# Design notes: a nanobody against a DUF2493 domain-containing protein

Target, DUF2493 domain-containing protein: MKVIVAGSRGITDYELIRTALDEARNRGLNITAIVDGMARGIDCLASRYATENGIDNIRVAADWKRYGKGAGILRNEQMAEIADALIAVWDGKSPGTLHMIECAKAKGLKNISIISVDKGIKTTTLLAGGNE

Starting nanobody, the first template: QVQLVESGGGLVQVGGSLRLSCVVSGSISRLYYMGWYRQAPGKRREMVADILGVDDINYAGSVKGRFTISRDNAKKTSYLQMNNVKPEDTGVYYCRLISGGDYWGQGTQVTVSS

Here is the predicted structure of the unmutated complex.
Amino acid sequence: MKVIVAGSRGITDYELIRTALDEARNRGLNITAIVDGMARGIDCLASRYATENGIDNIRVAADWKRYGKGAGILRNEQMAEIADALIAVWDGKSPGTLHMIECAKAKGLKNISIISVDKGIKTTTLLAGGNE
Amino acid sequence: QVQLVESGGGLVQVGGSLRLSCVVSGSISRLYYMGWYRQAPGKRREMVADILGVDDINYAGSVKGRFTISRDNAKKTSYLQMNNVKPEDTGVYYCRLISGGDYWGQGTQVTVSS
């Protein structure tokens, strides 16, 4: 499966990402590629994980010159078109991460994991892929 | 499909107020990015104000403190409240939506007169 890893730019805890991806693989998620949006924070950590584990890394850039602050919206929609699953690390506030989650639901991705981080407290929510 | 229709433009006196509206129609569940842009004759289209998500709001320096952008997701509408208008605010005002694509309205003329 191609797995989007997305999250809030302020979260820099590699162990969080490593644990989440390792647990997903232990649950039987066959990760053939990691898809990230080239943002700082979680996206960079996902790219590092891919490199360290010999997993292909598909990086999708936002066109900031053409779309300004809206570029992340279109980039997230592109990632949802190519991927099969999402692991999102969300501070509960980032609108870009919320949009990525909603894109994944609308596209009917089969595995959606949301790791909510609030003042260091972690909560994981597993969603079946939405459809229709 | 997705259409943006601006309204509320017209003639306004210097120091006056005007409220622009942009109604979005079509298959859009949420207004993630809404922006207001303007173009004066002979000038490039410039960002006036935009909003991303709930509280990521930015203004051009020339309008800060005078203009307010808002958005109503339930009505699929963005507003630009223009207060204390100046002659340099004259131009065509366009709304922009980035959600499932990059969409522009047709524009609404604002003319500031003394």
């Amino acid at each position: 499966m191609k797995v989007i890893v997305a999250g809030s730019r302020g979260i820099t805890d590699y162990e969080l990402i490593r644990t989440a991806l390792d647990e997903a693989r232990n649950r039987g998620l066959n990760i053939t590629a990691i898809v990230d949006g080239m943002a700082r924070g979680i996206d960079c950590l996902a790219s590092r994980y891919a490199t360290e584990n010999g997993i292909d890394n598909i990086r999708v850039a936002a066109d900031w010159k053409r779309y300004g602050k809206g570029a992340g919206i279109l980039r997230n929609e592109q990632m949802a078109e190519i991927a099969d699953a999402l692991i999102a690390v969300w501070d509960g506030k980032s609108p870009g991460t919320l949009h990525m989650i909603e894109c994944a639901k609308a596209k009917g991705l089969k595995n959606i994991s949301i790791i909510s981080v609030d003042k260091g407290i972690k909560t994981t929510t597993l969603l079946a892929g939405g459809n229709e | 499909q997705v259409q943006l229709v601006e309204s509320g433009g017209g003639l306004v006196q210097v120091g006056g107020s005007l409220r622009l509206s942009c109604v979005v129609s079509g298959s859009i569940s949420r207004l993630y990015y809404m922006g207001w842009y303007r173009q004066a004759p002979g000038k490039r289209r410039e960002m006036v104000a935009d909003i991303l998500g709930v509280d990521d709001i930015n203004y051009a320096g020339s309008v800060k403190g005078r203009f307010t952008i808002s958005r109503d997701n339930a009505k699929k509408t963005s507003y630009l409240q223009m207060n204390n208008v100046k002659p340099e605010d004259t131009g065509v005002y366009y709304c922009r939506l980035i959600s499932g694509g990059d969409y522009w309205g047709q524009g609404t003329q604002v003319t500031v007169s003394s």

The structures and binding outcomes below were all computed, the outcomes being estimated from predicted interface scores, and none has been measured. Residues are numbered sequentially along each chain.

## 1. Gly53Tyr

The substitution Gly53Tyr, in CDR2, was predicted to bind better than the starting nanobody, and it became the new template. Gly53 had made no lasting contact with the target. Tyr53 lay against target Pro95, and its side chain hydrogen-bonded to that residue's backbone. The neighboring binder residue Val54 also came to rest on Pro95. There were costs nearby: Asp50 lost its salt bridge with target Lys69, Leu52 lost its contact with Ile73, and Asp56 lost a backbone hydrogen bond to Lys69. A likely reason for the net gain is that tyrosine offers a large aromatic surface where glycine has no side chain.

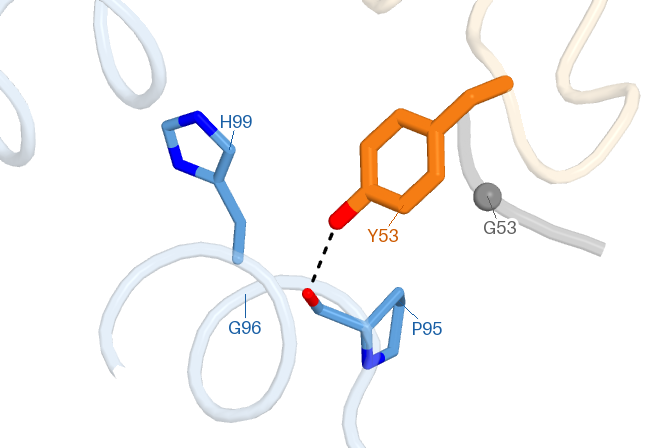
Close-up of Gly53Tyr, with the old side chain in gray, the new one in orange and target residues Pro95, Gly96 and His99 in blue. Only one of the repeated predictions is pictured each time, with dashes for its possible hydrogen bonds; some don't hold up in repeat predictions, and the text doesn't count them.

## 2. Tyr32Asn + Tyr53Ile

This design paired Tyr32Asn in CDR1 with Tyr53Ile in CDR2, and its predicted affinity was much lower, so the template was kept. Tyr32 had touched target Ile73 and His99 and hydrogen-bonded to Glu102; Asn32 kept only the Ile73 contact. Ile53 still rested on Pro95 but lost the hydrogen bond to its backbone. Elsewhere, binder Asp56 lost its salt bridge with Lys69. Both substitutions removed an aromatic ring and its hydroxyl, which may have contributed, though the pair does not show which mattered more.

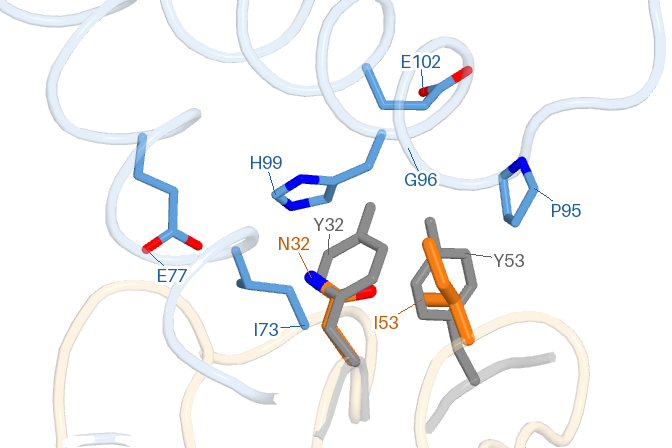
Close-up of Tyr32Asn and Tyr53Ile, with target residues including Ile73, Pro95, His99 and Glu102.

## 3. Asn58Asp + Ser99Arg

Asn58Asp in CDR2 and Ser99Arg in CDR3 were tested together, and the calculation favored the pair over the template, which it replaced. Asn58 had rested on target Lys69, whereas Asp58 formed a salt bridge with it. Residue 99 made only marginal contact before and after, near Glu77 as serine and near Ile73 and Glu77 as arginine. Asp50 regained its salt bridge with Lys69, and Leu52 and Tyr53 both reached Ile73. In exchange, Tyr53 lost its hydrogen bond to the Pro95 backbone and Val54 its contact there. The new negative charge beside a lysine plausibly helped, but the share owed to Arg99 is unknown.

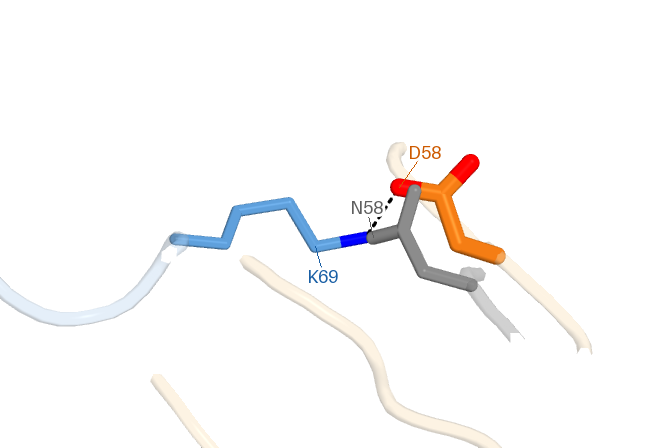
Close-up of Asn58Asp, with target residue Lys69.

## 4. Leu52Phe + Ile98Leu

Leu52Phe in CDR2, combined with Ile98Leu in CDR3, was expected to hurt binding badly, and the template stood. Yet both new side chains kept the contacts of the old ones: Phe52 met target Lys69 and Ile73, and Leu98 met Tyr67, Gly70 and Leu74. Binder Arg99 even gained a salt bridge with Glu77. The recorded losses were at Asp56, whose backbone hydrogen bond to Lys69 and packing against it both disappeared. These contacts do not fully explain so large a predicted drop.

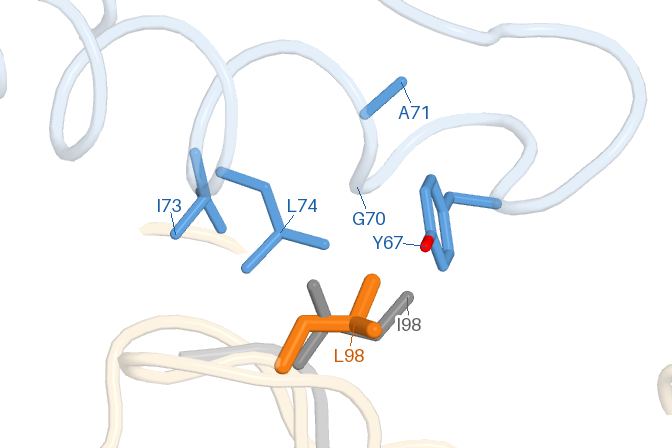
Close-up of Ile98Leu, with target residues Tyr67, Gly70, Ala71, Ile73 and Leu74.

## 5. Asp56Tyr + Arg99His

With Asp56Tyr in CDR2 and Arg99His in CDR3, the design was predicted to bind worse than the template, which was retained. Asp56 had held target Lys69 through a salt bridge, side-chain packing and a backbone hydrogen bond. Tyr56 kept the backbone bond but rested on Pro95 instead, leaving the salt bridge unmade. His99, like Arg99 before it, had only slight contact with Ile73 and Glu77. Losing the negative charge opposite Lys69 is a plausible cause, although the histidine may also have contributed.

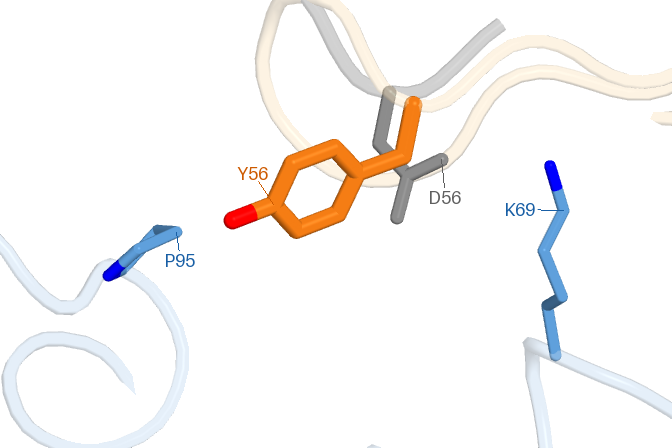
Close-up of Asp56Tyr, with target residues Lys69 and Pro95.

## 6. Asp56Leu + Gly101Phe

Asp56Leu in CDR2 plus Gly101Phe in CDR3 gave a much lower predicted affinity, and the template was unchanged. Leu56 made only passing contact with target Lys69 and Pro95, in place of the salt bridge, packing and backbone hydrogen bond of Asp56. Phe101 touched Leu74 lightly, where Gly101 had lightly touched Leu74 and Glu77. A salt bridge gained between binder Arg99 and Glu77 did not offset the predicted loss. Leucine cannot pair with a lysine's charge, which probably mattered, but the effect of Phe101 cannot be separated out.

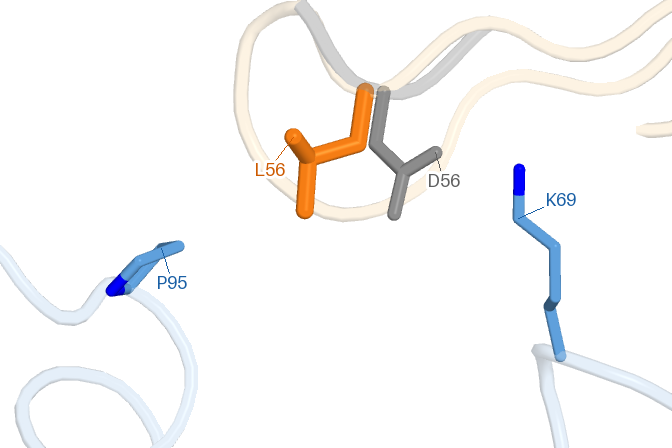
Close-up of Asp56Leu, with target residues Lys69 and Pro95.

## 7. Leu52Asp + Asp102Phe

The calculation strongly disfavored Leu52Asp in CDR2 together with Asp102Phe in CDR3, so the template carried on. Leu52 had sat against target Lys69 and Ile73, and Asp102 against Tyr67. For the new design the modelled complex was too uncertain to assign contacts to either residue. The cause therefore cannot be read from the interface, nor can the blame be divided between the two substitutions.

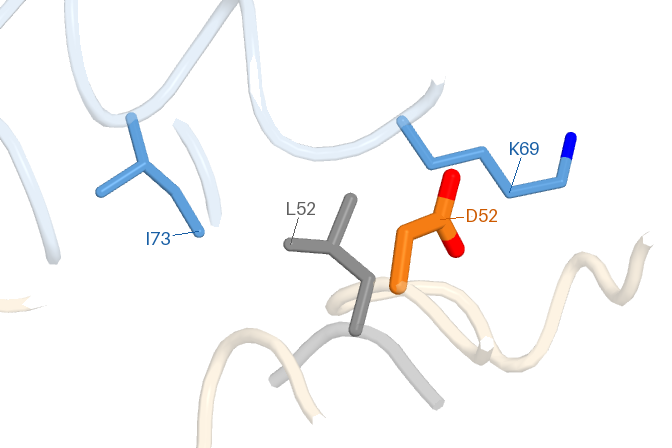
Close-up of Leu52Asp, with target residues Lys69 and Ile73.

## 8. Asp102Thr

Asp102Thr, a single substitution in CDR3, was predicted to bind worse, and the template remained in place. Thr102 still rested on target Tyr67, just as Asp102 had. Binder Asp50 even added packing against Lys69. The listed contacts offer no explanation for the decline; they show only that keeping the Tyr67 contact was not enough to keep the predicted affinity.

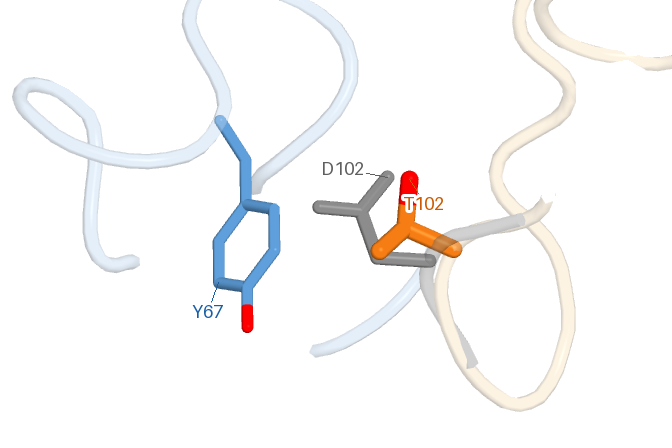
Close-up of Asp102Thr, with target residue Tyr67.

## 9. Leu52Phe + Ile57Phe

Leu52Phe and Ile57Phe, both in CDR2, were together expected to weaken binding severely, leaving the template as it was. Phe52 reached the same target residues as Leu52, Lys69 and Ile73. Phe57, like Ile57, only grazed Lys69. The losses fell on their neighbors: Tyr53 no longer met Ile73, and Asp56 no longer packed against Lys69. Two added aromatic rings may have crowded this loop, but the contacts do not settle it.

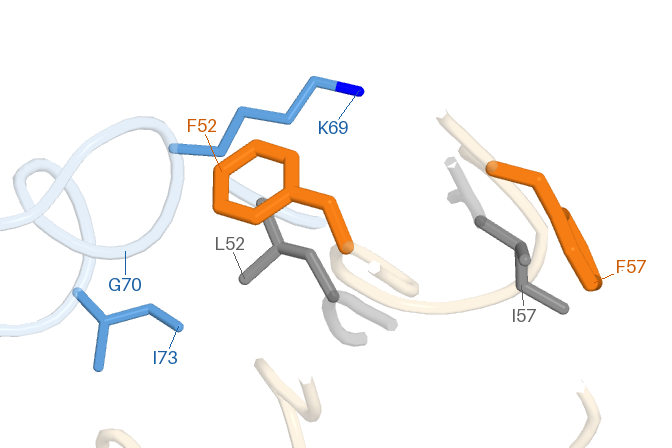
Close-up of Leu52Phe and Ile57Phe, with target residues Lys69, Gly70 and Ile73.

## 10. Asp56Thr + Ile98Val

A design carrying Asp56Thr in CDR2 and Ile98Val in CDR3 had lower predicted affinity than the template and was not adopted. Thr56 formed no lasting contact with the target, so the Asp56 salt bridge, packing and backbone hydrogen bond to Lys69 were all gone. Val98 still met Gly70 and Leu74 but no longer Tyr67. Threonine carries no charge and valine is smaller than isoleucine; either change could plausibly have contributed.

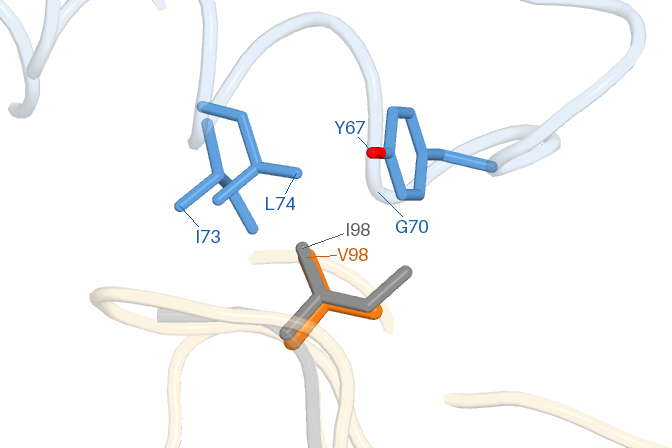
Close-up of Ile98Val, with target residues Tyr67, Gly70, Ile73 and Leu74.

## 11. Ser29Phe + Arg30Ser

Ser29Phe and Arg30Ser, neighbors in CDR1, were together predicted to bind better, and this design became the template. Arg30 had formed a salt bridge with target Glu102, while Ser30 only brushed that residue. Position 29 had no lasting target contact either before or after. The gains came from other binder residues: Leu31 now packed against Leu98 and His99, and Arg99 formed a salt bridge with Glu77. Tyr32 lost its contacts with Ile73 and His99. The improvement may reflect this rearrangement, but neither substitution can be credited alone.

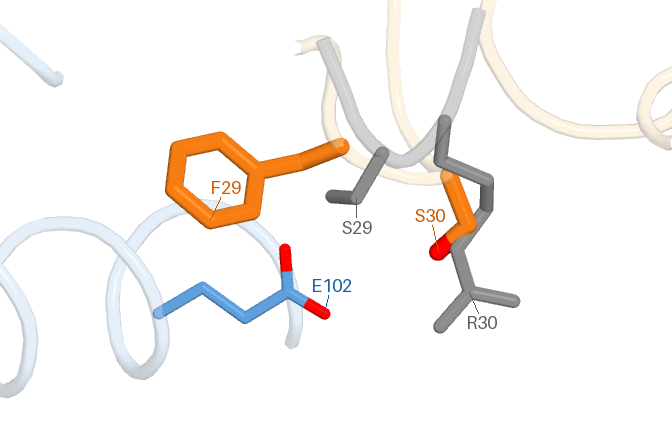
Close-up of Ser29Phe and Arg30Ser, with the old binder laid onto the new pose and target residue Glu102 shown.

## 12. Ile98Met

On its own, Ile98Met in CDR3 was predicted to bind worse, and the template was kept. Ile98 had been in contact with target Tyr67, Gly70, Ile73 and Leu74; Met98 kept all but Ile73. Nearby, binder Arg96 lost both its hydrogen bond to the Arg66 backbone and its packing against Tyr67. Methionine's longer, more flexible side chain may suit this nonpolar patch less well than isoleucine.

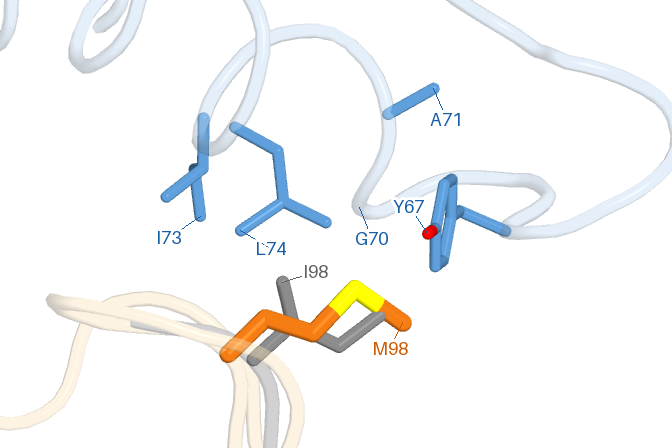
Close-up of Ile98Met, with target residues Tyr67, Gly70, Ala71, Ile73 and Leu74.

## 13. Leu52Phe + Asp56Gly

Leu52Phe and Asp56Gly, both in CDR2, led to a far lower predicted affinity, and the template did not change. Phe52 again preserved the contacts with target Lys69 and Ile73. Gly56 only skimmed Lys69, without the salt bridge or backbone hydrogen bond of Asp56. Binder Arg96 also lost its packing on Tyr67. Glycine's lack of a charged side chain probably accounts for part of the loss, with the contribution of Phe52 unresolved.

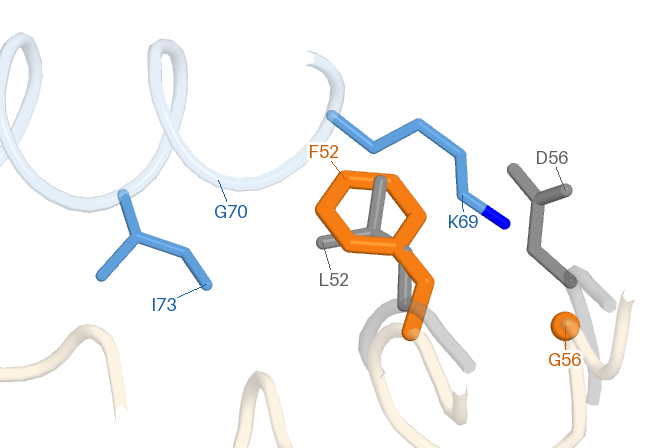
Close-up of Leu52Phe and Asp56Gly, with target residues Lys69, Gly70 and Ile73.

## 14. Leu52Val + Gly100Thr

Leu52Val in CDR2 and Gly100Thr in CDR3 made a design that was predicted to bind much worse, so the template was carried forward. Both positions kept their own contacts: Val52 with target Lys69 and Ile73, and Thr100 with Glu77 through a backbone hydrogen bond. The damage appeared elsewhere. Asp50 lost its salt bridge with Lys69, while Arg99 lost its packing on His99 and its salt bridge with Glu102. Those missing charge pairs may explain part of the drop, but not which substitution caused it.

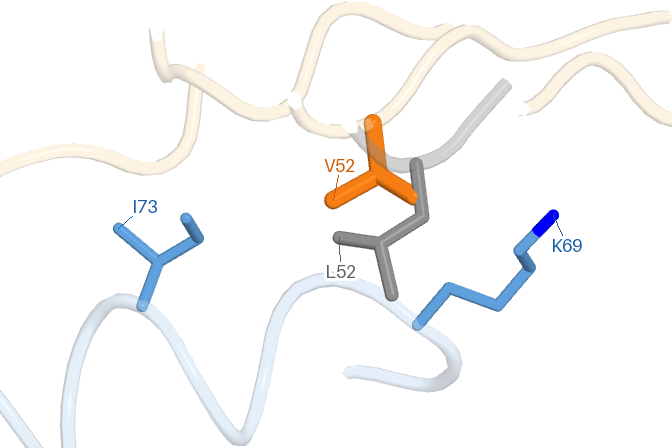
Close-up of Leu52Val, with target residues Lys69 and Ile73.

## 15. Arg96Gln

Arg96Gln, made alone in CDR3, was strongly disfavored by the calculation, and the template survived. Arg96 had used its side chain to hydrogen-bond to the backbone of target Arg66 and had packed against Tyr67. Gln96 held neither contact. Binder Tyr32 regained Ile73, His99 and a hydrogen bond to Glu102, but Leu31 lost Leu98 and His99, and Arg99 lost His99. Glutamine is shorter than arginine and uncharged, which may be why it could not fill the same role.

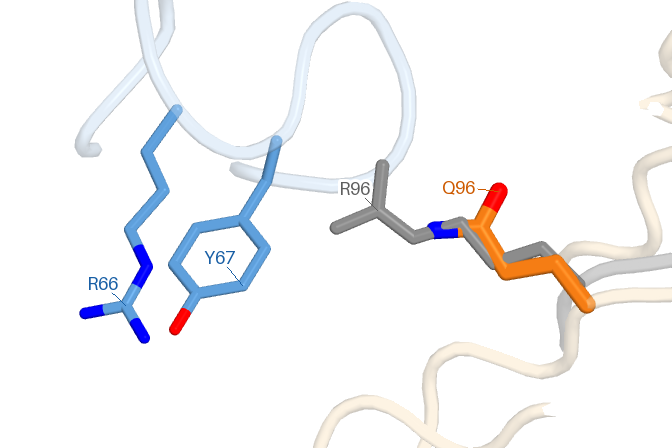
Close-up of Arg96Gln, with target residues Arg66 and Tyr67.

## 16. Leu31Val + Tyr53Lys

Combining Leu31Val in CDR1 with Tyr53Lys in CDR2 was expected to hurt binding greatly, and the template was retained. Leu31 had contacted target Leu98 and His99; Val31 kept only His99. Tyr53 had covered Ile73, Pro95, Gly96 and His99, whereas Lys53 had just a faint contact with Pro95. Asp50 lost its salt bridge with Lys69, Leu52 its contact with Ile73, and Asp56 its backbone hydrogen bond to Lys69. Gly101 gained a backbone hydrogen bond to Glu77. Replacing an aromatic ring with a flexible charged chain probably contributed, alongside any effect of the smaller Val31.

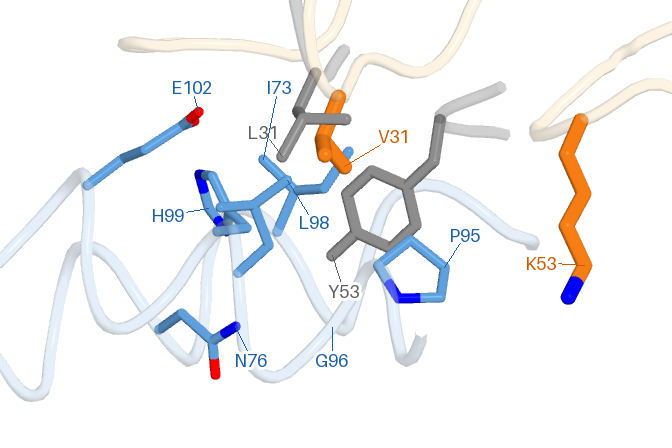
Close-up of Leu31Val and Tyr53Lys, with target residues including Ile73, Pro95, Leu98 and His99.

## 17. Leu52Phe + Ile98Phe

Leu52Phe in CDR2 and Ile98Phe in CDR3 together brought a very large drop in predicted affinity, and the template stayed. Leu52 had met target Lys69 and Ile73, and Ile98 had met Tyr67, Gly70, Ile73 and Leu74. The model of the new complex was not reliable enough to show what either phenylalanine did. Excess bulk is one possible cause, but no contacts are available to test it.

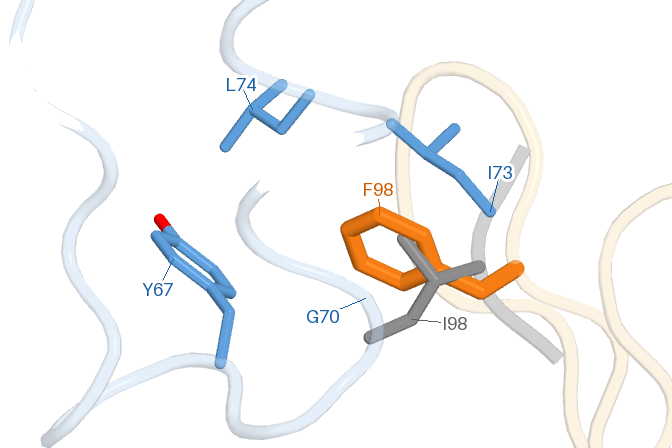
Close-up of Ile98Phe, with target residues Tyr67, Gly70, Ile73 and Leu74.

## The best design

The best design was the template set in section 11, which carried Ser29Phe, Arg30Ser, Gly53Tyr, Asn58Asp and Ser99Arg. It was predicted to bind far better than the starting nanobody.

Best design: QVQLVESGGGLVQVGGSLRLSCVVSGSIFSLYYMGWYRQAPGKRREMVADILYVDDIDYAGSVKGRFTISRDNAKKTSYLQMNNVKPEDTGVYYCRLIRGGDYWGQGTQVTVSS

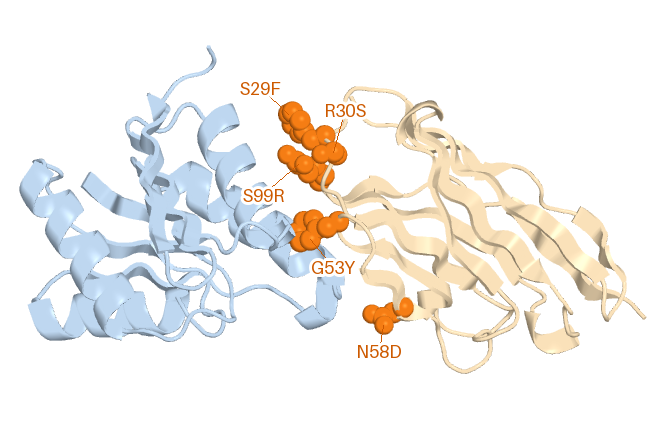
The whole complex of the best design, with the target in pale blue, the binder in pale orange and the side chains that differ from the start as orange spheres.

## What this target wants from a binder

The predictions favored acidic side chains around target Lys69. Asp50, Asp56 and Asp58 all formed salt bridges with it in the best design. Tyrosine, leucine, threonine and glycine at position 56 all lost that salt bridge and ranked lower, though always alongside a second substitution.

Position 53 favored a broad aromatic side chain near Pro95. Tyrosine helped there on its own, while isoleucine and lysine ranked lower in pairs. Positions 52 and 98 favored the original leucine and isoleucine against the target's nonpolar surface around Ile73. Methionine at 98 was disfavored alone; the other replacements at both positions, including larger, smaller and acidic ones, were tested only in pairs. Keeping the same contacts did not rescue them.

Arg96 appeared important for the Arg66 backbone and Tyr67, since glutamine alone cost much predicted affinity. Asp102 was also better kept, for reasons the contacts do not show. Arg99 could pair with Glu77 and Glu102, and Leu31 could cover Leu98 and His99, but neither role was isolated.

For a new binder, the predictions favor keeping acids opposite Lys69, an aromatic residue by Pro95, compact nonpolar side chains near Ile73 and an arginine reaching Arg66. They advise against neutralizing the acids or altering the nonpolar core merely because a replacement seems able to make the same contacts.